The surface this binder covers is built mostly from helices. One side offers a phenylalanine among polar side chains and exposed backbone, while the other carries a hydrophobic strip of leucine, phenylalanine and valine with charged residues at its edges. It belongs to a DUF2019 domain-containing protein from Paenibacillus, and the binder is a 69-residue minibinder. All structures here are models, so every effect on binding is a prediction rather than a measurement.

The target sequence: MIGVVDLFKKIDLDTRFIKACVNHGDGTESGNFKKANKAANQIYDVVTELKNQNNLQYLVQFLQHENDSVKLWSAGYLLNLQPEIALSALQTIMGRPKSLVSFSAEVTFSEWQKGTLKMYFKD

The starting design: MIPNFIDEEMYKYRKEAFEKIKDLEPEEGEKVVEEFIKENKDKIEEKSGLYLKKAAIFRLEELKEKEKQ

Predicted structure:
Amino acid sequence: MIGVVDLFKKIDLDTRFIKACVNHGDGTESGNFKKANKAANQIYDVVTELKNQNNLQYLVQFLQHENDSVKLWSAGYLLNLQPEIALSALQTIMGRPKSLVSFSAEVTFSEWQKGTLKMYFKD
Amino acid sequence: MIPNFIDEEMYKYRKEAFEKIKDLEPEEGEKVVEEFIKENKDKIEEKSGLYLKKAAIFRLEELKEKEKQ
Repeated sequence: MIGVVDLFKKIDLDTRFIKACVNHGDGTESGNFKKANKAANQIYDVVTELKNQNNLQYLVQFLQHENDSVKLWSAGYLLNLQPEIALSALQTIMGRPKSLVSFSAEVTFSEWQKGTLKMYFKD
Repeated sequence: MIPNFIDEEMYKYRKEAFEKIKDLEPEEGEKVVEEFIKENKDKIEEKSGLYLKKAAIFRLEELKEKEKQ
């Protein structure tokens, strides 16, 4: 059973990841590179924290999120660990109306299939 | 390149390309952007060029849709 302190930590972690992914998607679509780059750094901070805890699996819950940028970032980081469900999430994003987030999902999917995807797996 | 970072130089090219096409229909604009990318192939990686084209065309389509409303 999750205690009250653990629930607050979960809410904080979820909020940080979701907000950063949404802001990155918004920045990418609007051309606000400063917003997008700040958001990417915030995503990296969360992912680094999860990697240090051997808990990258925590991102699986976000593969079902309604926001496509949240799905994209979580799927990208999960490709080595859970390729089937990560690829399924990418395909869902690719089926949406055309956007830069949807196009990023296409590129991520294509590069993974070719074995050339490096973006999510550096260090 | 830093993964998922938007390169400031590529934003400058994205803006430049859009200024060339902002008064064109999307179909003609795409041809112009493709030529712009070809002219700058020594500075624009293939994947970056695809993103730049998509960004410019999506923005042009959005502008044209707003003009109809």

At the outset, the binder's N-terminal loop runs past target H24, W73, M119 and N37. Its first helix meets target T28, G31 and F33, and its third helix lies along target L100, F103 and V107. Each variant is compared with the working design, the best one so far.

The first variant makes the substitution I6Y in the N-terminal loop, and predicted affinity is about the same. The isoleucine's backbone hydrogen-bonds to target N37, whereas the tyrosine only grazes target T28, F33, N37 and L100. The larger ring finds no firm seat, and isoleucine stays.

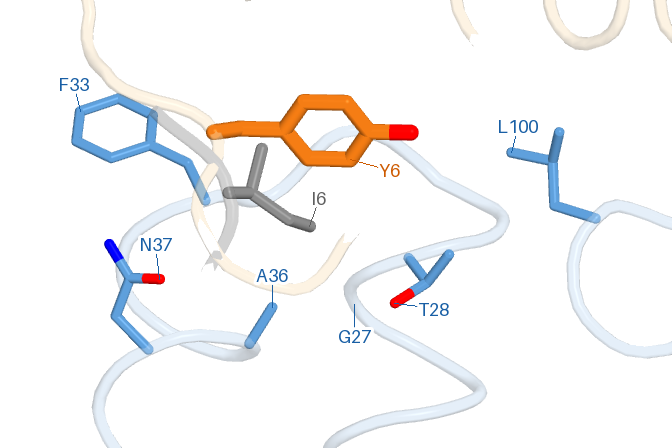
I6Y near target T28, F33, N37 and L100, with the old side chain in gray, the new one in orange and target residues in blue. In every panel, a dashed line is a polar contact in that particular model; the text follows the consensus of the predictions, so the two can differ.

Y11H, in the first helix, also leaves predicted affinity essentially unchanged. Tyrosine rests against target G31 and F33, while histidine keeps the F33 contact and hydrogen-bonds to the G31 backbone. Elsewhere, binder I2 reaches target S104 and binder Y51 loses target V107. Either ring seems acceptable, and the tyrosine is retained.

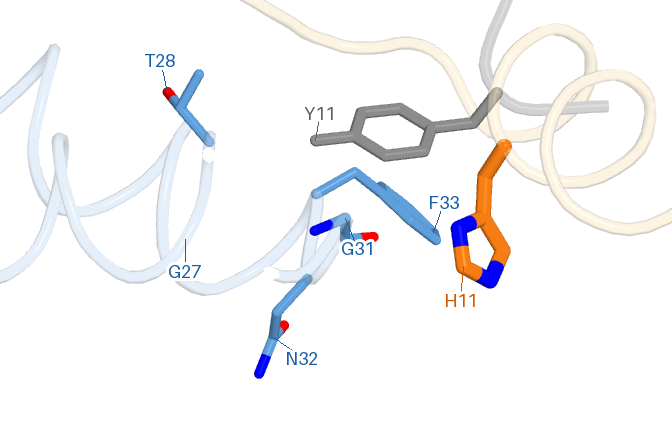
Y11H beside target G31 and F33.

With F5Q, predicted affinity holds roughly level. The loop phenylalanine lies against target A40 and N41, but the glutamine cannot be placed reliably, so contacts do not explain the result. The starting design remains the working design.

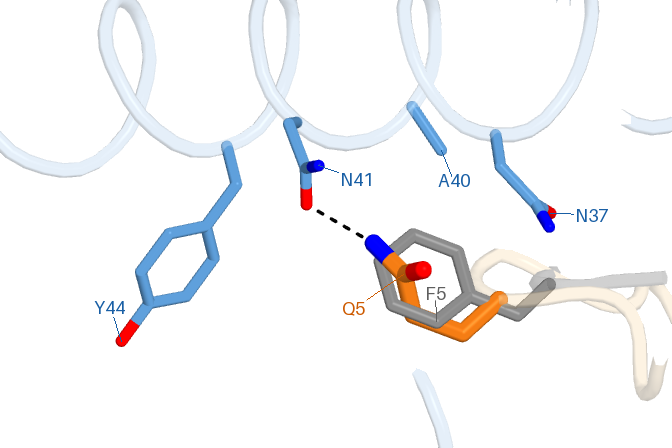
F5Q with target N37, A40, N41 and Y44.

Predicted affinity is lower for R14K. This first-helix arginine donates a hydrogen bond to the backbone of target T28, and the lysine's placement is uncertain. Lysine keeps the charge but has less reach and lacks the broad guanidinium group, which may be why it falls short. Arginine stays.

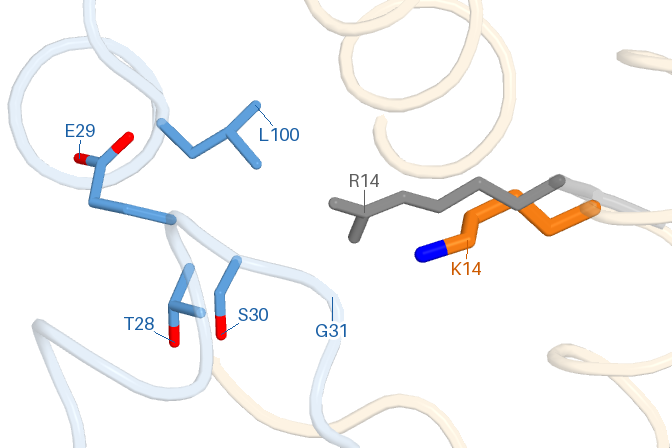
R14K near the target stretch from T28 to G31.

Next come K47P and A55V together, and predicted affinity is much higher. In the loop before the third helix, lysine gives up a salt bridge with target E111, and proline sits against target V107 and E111 instead. Within that helix, valine touches target L100 as alanine did, but offers more hydrophobic surface.

The binder also settles differently. Its R59 now hydrogen-bonds to the backbone of target T28 and E29, and its N4 lies against target H24. Binder R14 loses its bond to target T28, while binder Y11 and L50 leave target G31 and F103, respectively. A stiffer loop and a snugger fit could both contribute, but the credit cannot be divided. Both substitutions enter the working design.

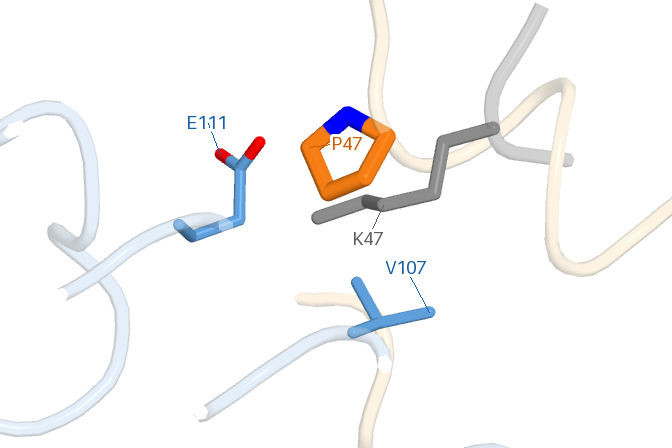
K47P beside target V107 and E111.

P3D gives lower predicted affinity. The loop proline rests on target M119, which aspartate hardly reaches. As the binder repositions, its N4 loses its close fit against target H24, although its K54 gains a salt bridge with target E106 and its F58 meets target F103. A nonpolar ring probably suits the methionine better than a charge does, and proline is kept.

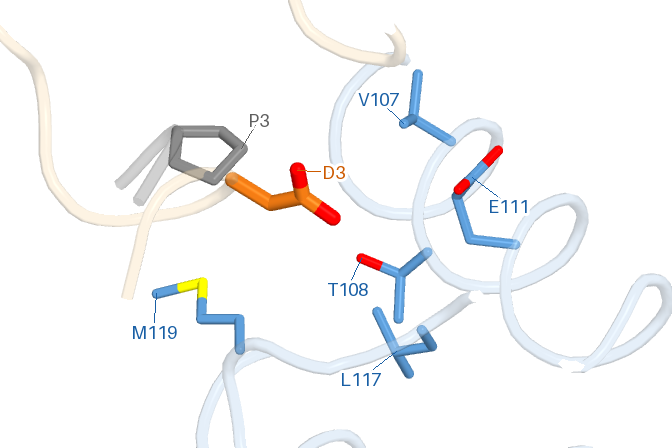
P3D near target M119, with V107, T108 and E111 also drawn.

Pairing V55K with F58L in the third helix makes little difference to predicted affinity. Both positions still touch target L100, and the leucine adds target K98. In the altered arrangement, binder L50 regains target F103, and binder K54 reaches target L100 and hydrogen-bonds to the backbone of target P97. Binder R59, however, loses its bonds to target T28 and E29. Gains and losses may cancel, and neither substitution is adopted.

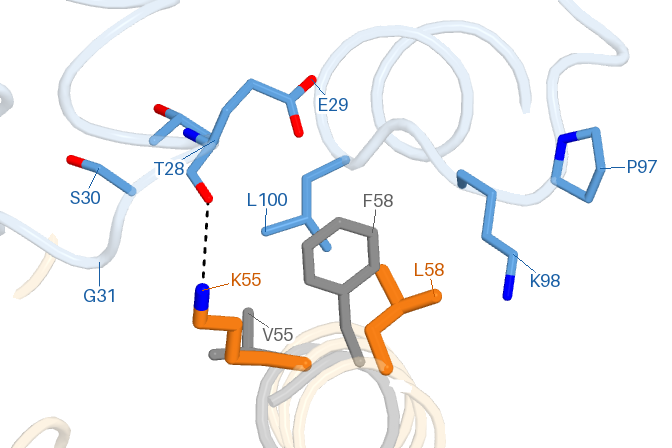
V55K and F58L around target K98 and L100.

For N4A combined with K54L, predicted affinity is much lower. Binder N4 fits among target H24, W73 and M119, hydrogen-bonding to H24 through its backbone and also to target Y120. Binder K54, in the third helix, lies against target F103. Neither replacement can be located with confidence, and this variant cannot tell us which is responsible. Both are discarded.

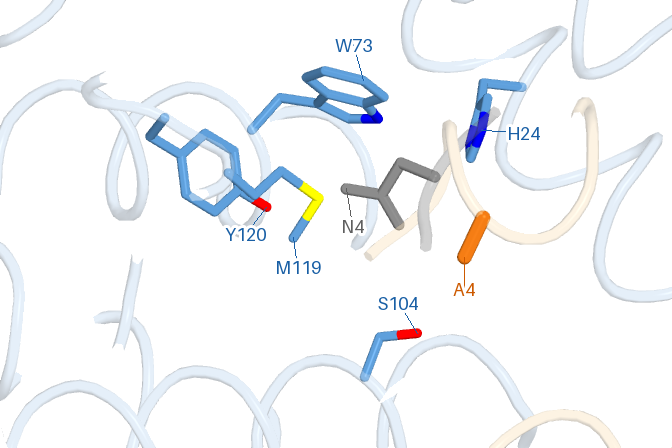
N4A, laid onto the earlier design's pose, among target H24, W73, M119 and Y120.

I2D, near the start of the chain, makes predicted affinity much higher. Isoleucine leans on target M119, whereas aspartate hydrogen-bonds to target Y44, and binder N4 also lets go of M119. A carboxylate is a good partner for a tyrosine hydroxyl, and the nearby target K122 may make a negative charge welcome. The same residue type that was unfavorable one position along finds a polar partner here, and D2 joins the working design.

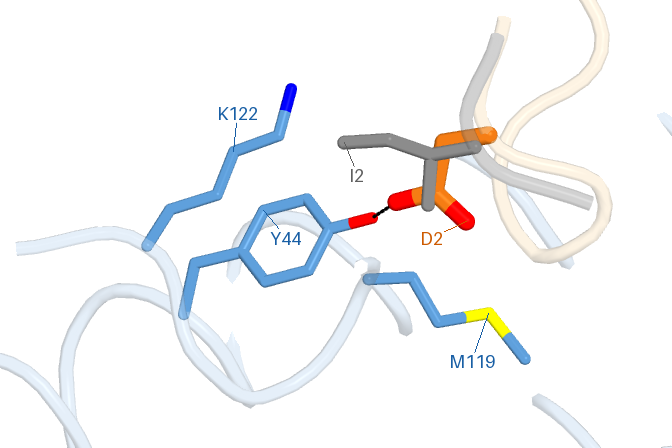
I2D with target Y44, M119 and K122.

Predicted affinity is higher with Y13L, in the first helix. Neither tyrosine nor leucine makes lasting contact with the target, though binder Y51 recovers a hydrogen bond to target S104. The effect may be indirect, perhaps through how the binder's helices fit together, but local contacts cannot explain it. L13 is carried forward.

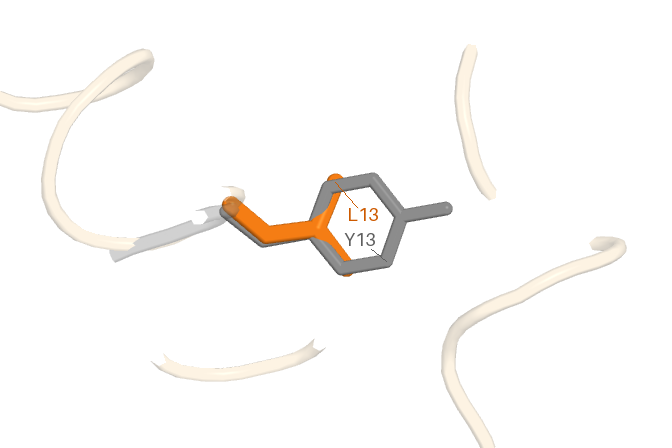
Y13L, with no target residue close enough to be drawn.

K54L on its own leaves predicted affinity much lower. The lysine's contact with target F103 gives way to a leucine with no dependable placement. Lysine can lay its methylene chain against a ring while keeping its charged tip in water, a combination leucine cannot offer, and that may matter here. It stays. Since K54L alone is so costly, the earlier pairing says little about N4A.

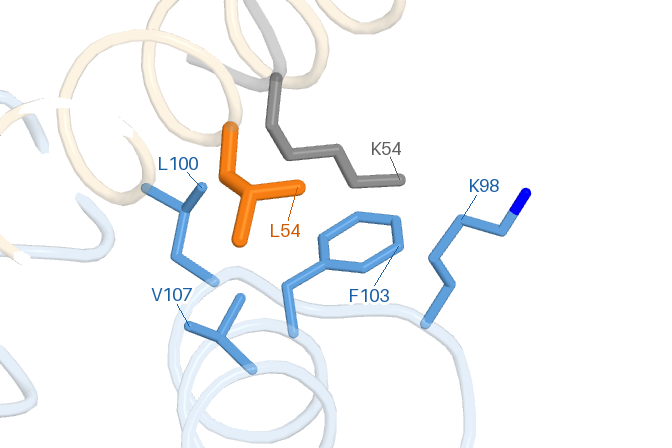
K54L near target K98, L100, F103 and V107.

Combining I6Y with V55R also yields much lower predicted affinity. Tyrosine preserves the isoleucine's contact with target F33 and its backbone bond to target N37, and arginine still touches target L100. Binder Y51 loses its bond to target S104, while binder N4 regains target M119. These modest changes do not readily explain the drop. Suspicion falls on the arginine, since I6Y was neutral before, but that was in a different background. Neither is kept.

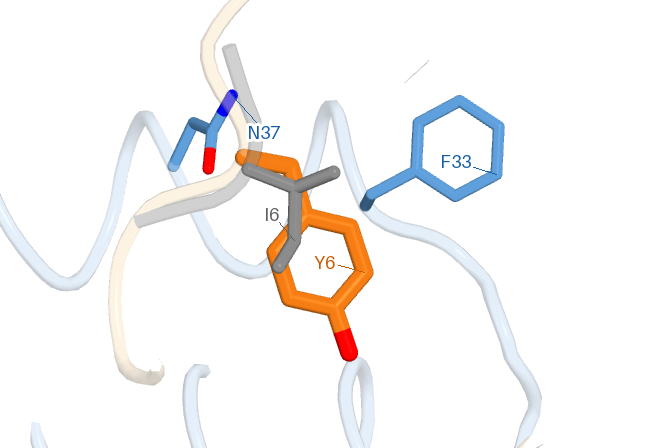
I6Y beside target F33 and N37.

With V55L alone, predicted affinity is much lower. Leucine touches target L100 just as valine does, yet binder R59 loses its bonds to target T28 and E29, and binder P47 leaves target E111. New contacts from binder D2 to target M119 and binder L50 to target F103 apparently do not compensate. Valine's compact shape may help seat the helix, so it is retained. Size is not the whole story, because lysine was tolerated here alongside F58L.

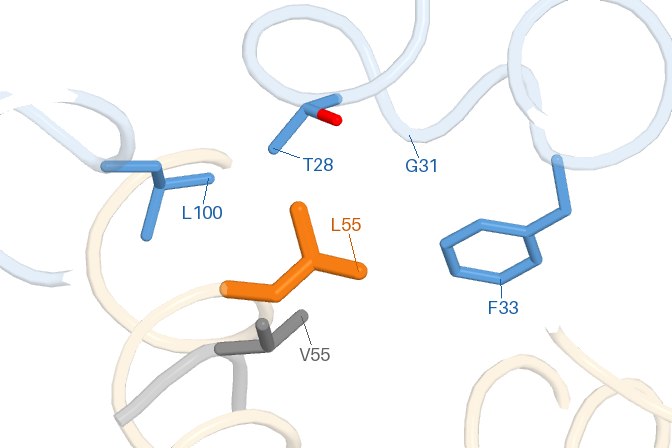
V55L with target T28, G31, F33 and L100.

K54M results in much lower predicted affinity. Methionine is long and flexible like the lysine that rests on target F103, but the model cannot settle where it goes. Its resemblance in shape suggests that the charged amine is the missing ingredient, and K54 stays.

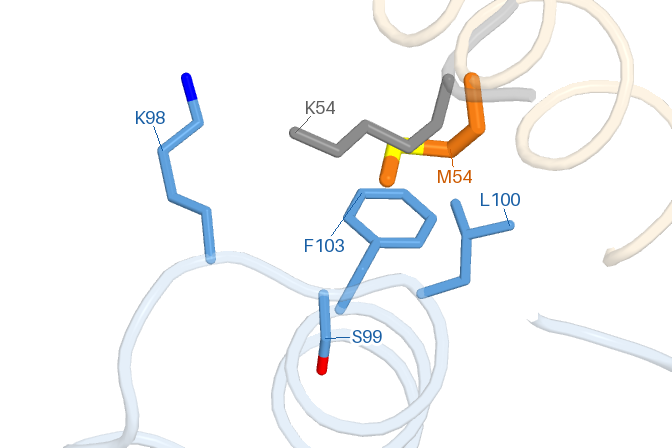
K54M, laid onto the earlier design's pose, near target K98, L100 and F103.

When R14W and R59T are made together, predicted affinity is much lower. In the working design, binder R14 lies against target F33, while binder R59, on the third helix, touches target S30 and bonds to the backbone of T28 and E29. Neither new side chain has a trustworthy position. Threonine is probably too short to do the job of R59, but tryptophan could share the blame. Both arginines remain.

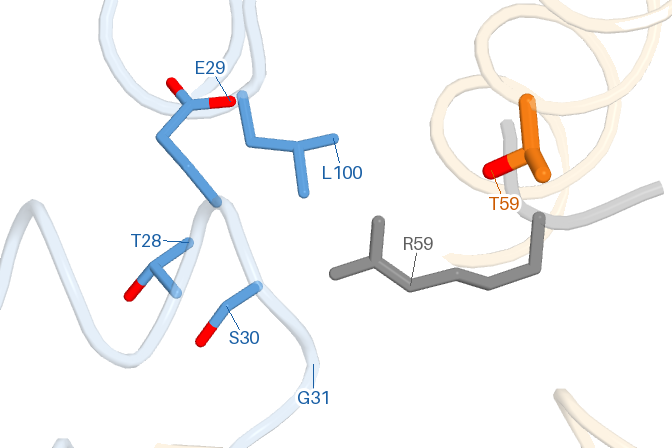
R59T near target T28, E29 and S30.

Predicted affinity is much lower for I6G. Isoleucine's contact with target F33 and backbone bond to target N37 fade to a light brush with F33, A36 and N37. The binder moves, and its Y51 and R59 lose their bonds to target S104 and T28. It also picks up contacts from its E8, Y11 and K54 to target F33, G31 and E106, respectively. Glycine removes the side chain and probably loosens the loop, whereas tyrosine, tolerated earlier, preserved bulk. Isoleucine is kept.

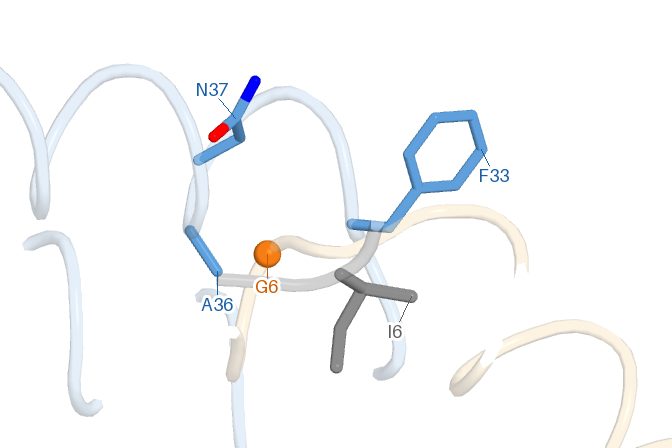
I6G with target F33, A36 and N37.

The pair E45D and K54F has much lower predicted affinity. In the loop before the third helix, the shorter aspartate loses the glutamate's salt bridge with target K118. Phenylalanine extends position 54's contact from target F103 to K98 and L100 as well, but binder P47 leaves target V107 and binder R59 loses target T28. The effects cannot be separated, although the result fits the other uncharged replacements for K54. The working design takes neither.

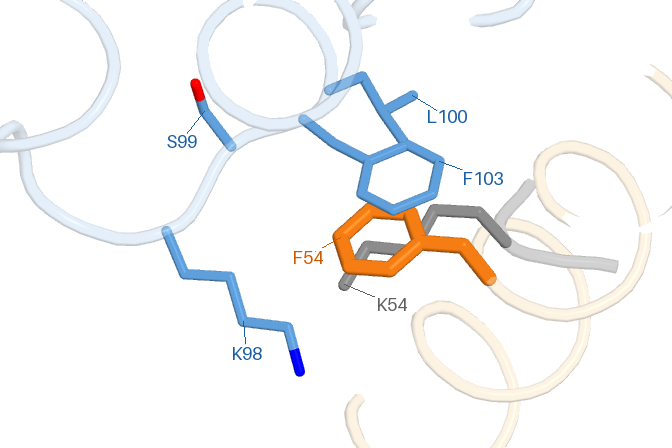
K54F among target K98, L100 and F103.

R59E reverses a charge, and predicted affinity is much lower. Arginine donates hydrogen bonds to the backbone of target T28 and E29, whereas glutamate makes no sustained contact. It cannot donate to backbone carbonyls and may be repelled by target E29. The binder slides, bringing its L50 and K54 against target V107 and pairing K54 with target E106, while its Y51 loses the bond to target S104. Arginine stays.

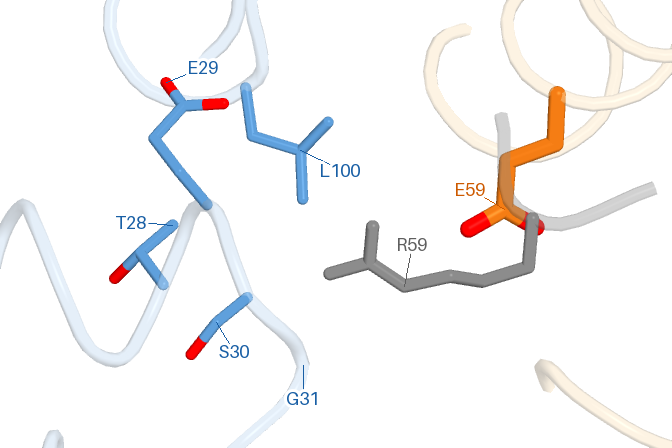
R59E beside target T28, E29 and S30.

The best design overall carries I2D, Y13L, K47P and A55V. Its predicted affinity is much higher than that of the starting design, and its interface is modeled with confidence.

The final design: MDPNFIDEEMYKLRKEAFEKIKDLEPEEGEKVVEEFIKENKDKIEEPSGLYLKKVAIFRLEELKEKEKQ

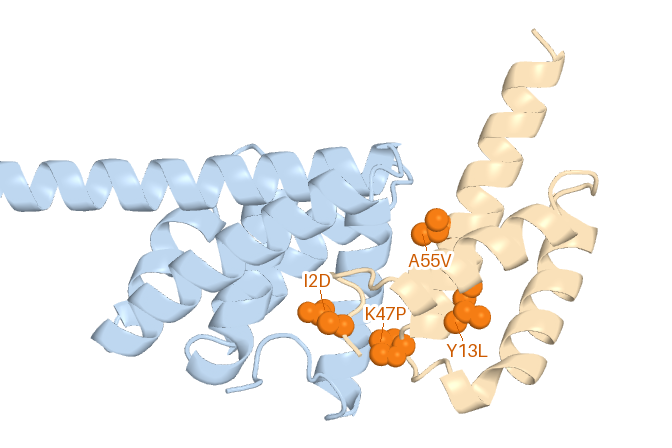
The final complex, with the target in pale blue, the binder in pale orange and side chains that differ from the start as orange spheres.

For this target, the predictions favor a binder that combines compact nonpolar contacts with well-placed polar groups. In the N-terminal loop, they favor aspartate at binder position 2 for target Y44, proline at 3 against target M119, and a substantial side chain at 6 beside target F33. Binder N4 sits among target H24, W73 and Y120, though its own contribution is not isolated. In the first helix, arginine is preferred to lysine at 14, and leucine to tyrosine at 13, away from the interface.

Along the target's hydrophobic strip, the favored combination is binder P47 against target V107 and binder V55 against target L100, with binder Y51 spanning target F103, S104 and V107. Binder position 54 favors lysine beside target F103, and position 59 favors arginine reaching the backbone of target T28 and E29. The models argue against aspartate at binder position 3 or glutamate at 59, glycine at 6, leucine at 55, and a hydrophobic replacement for K54, however inviting the neighboring surface looks.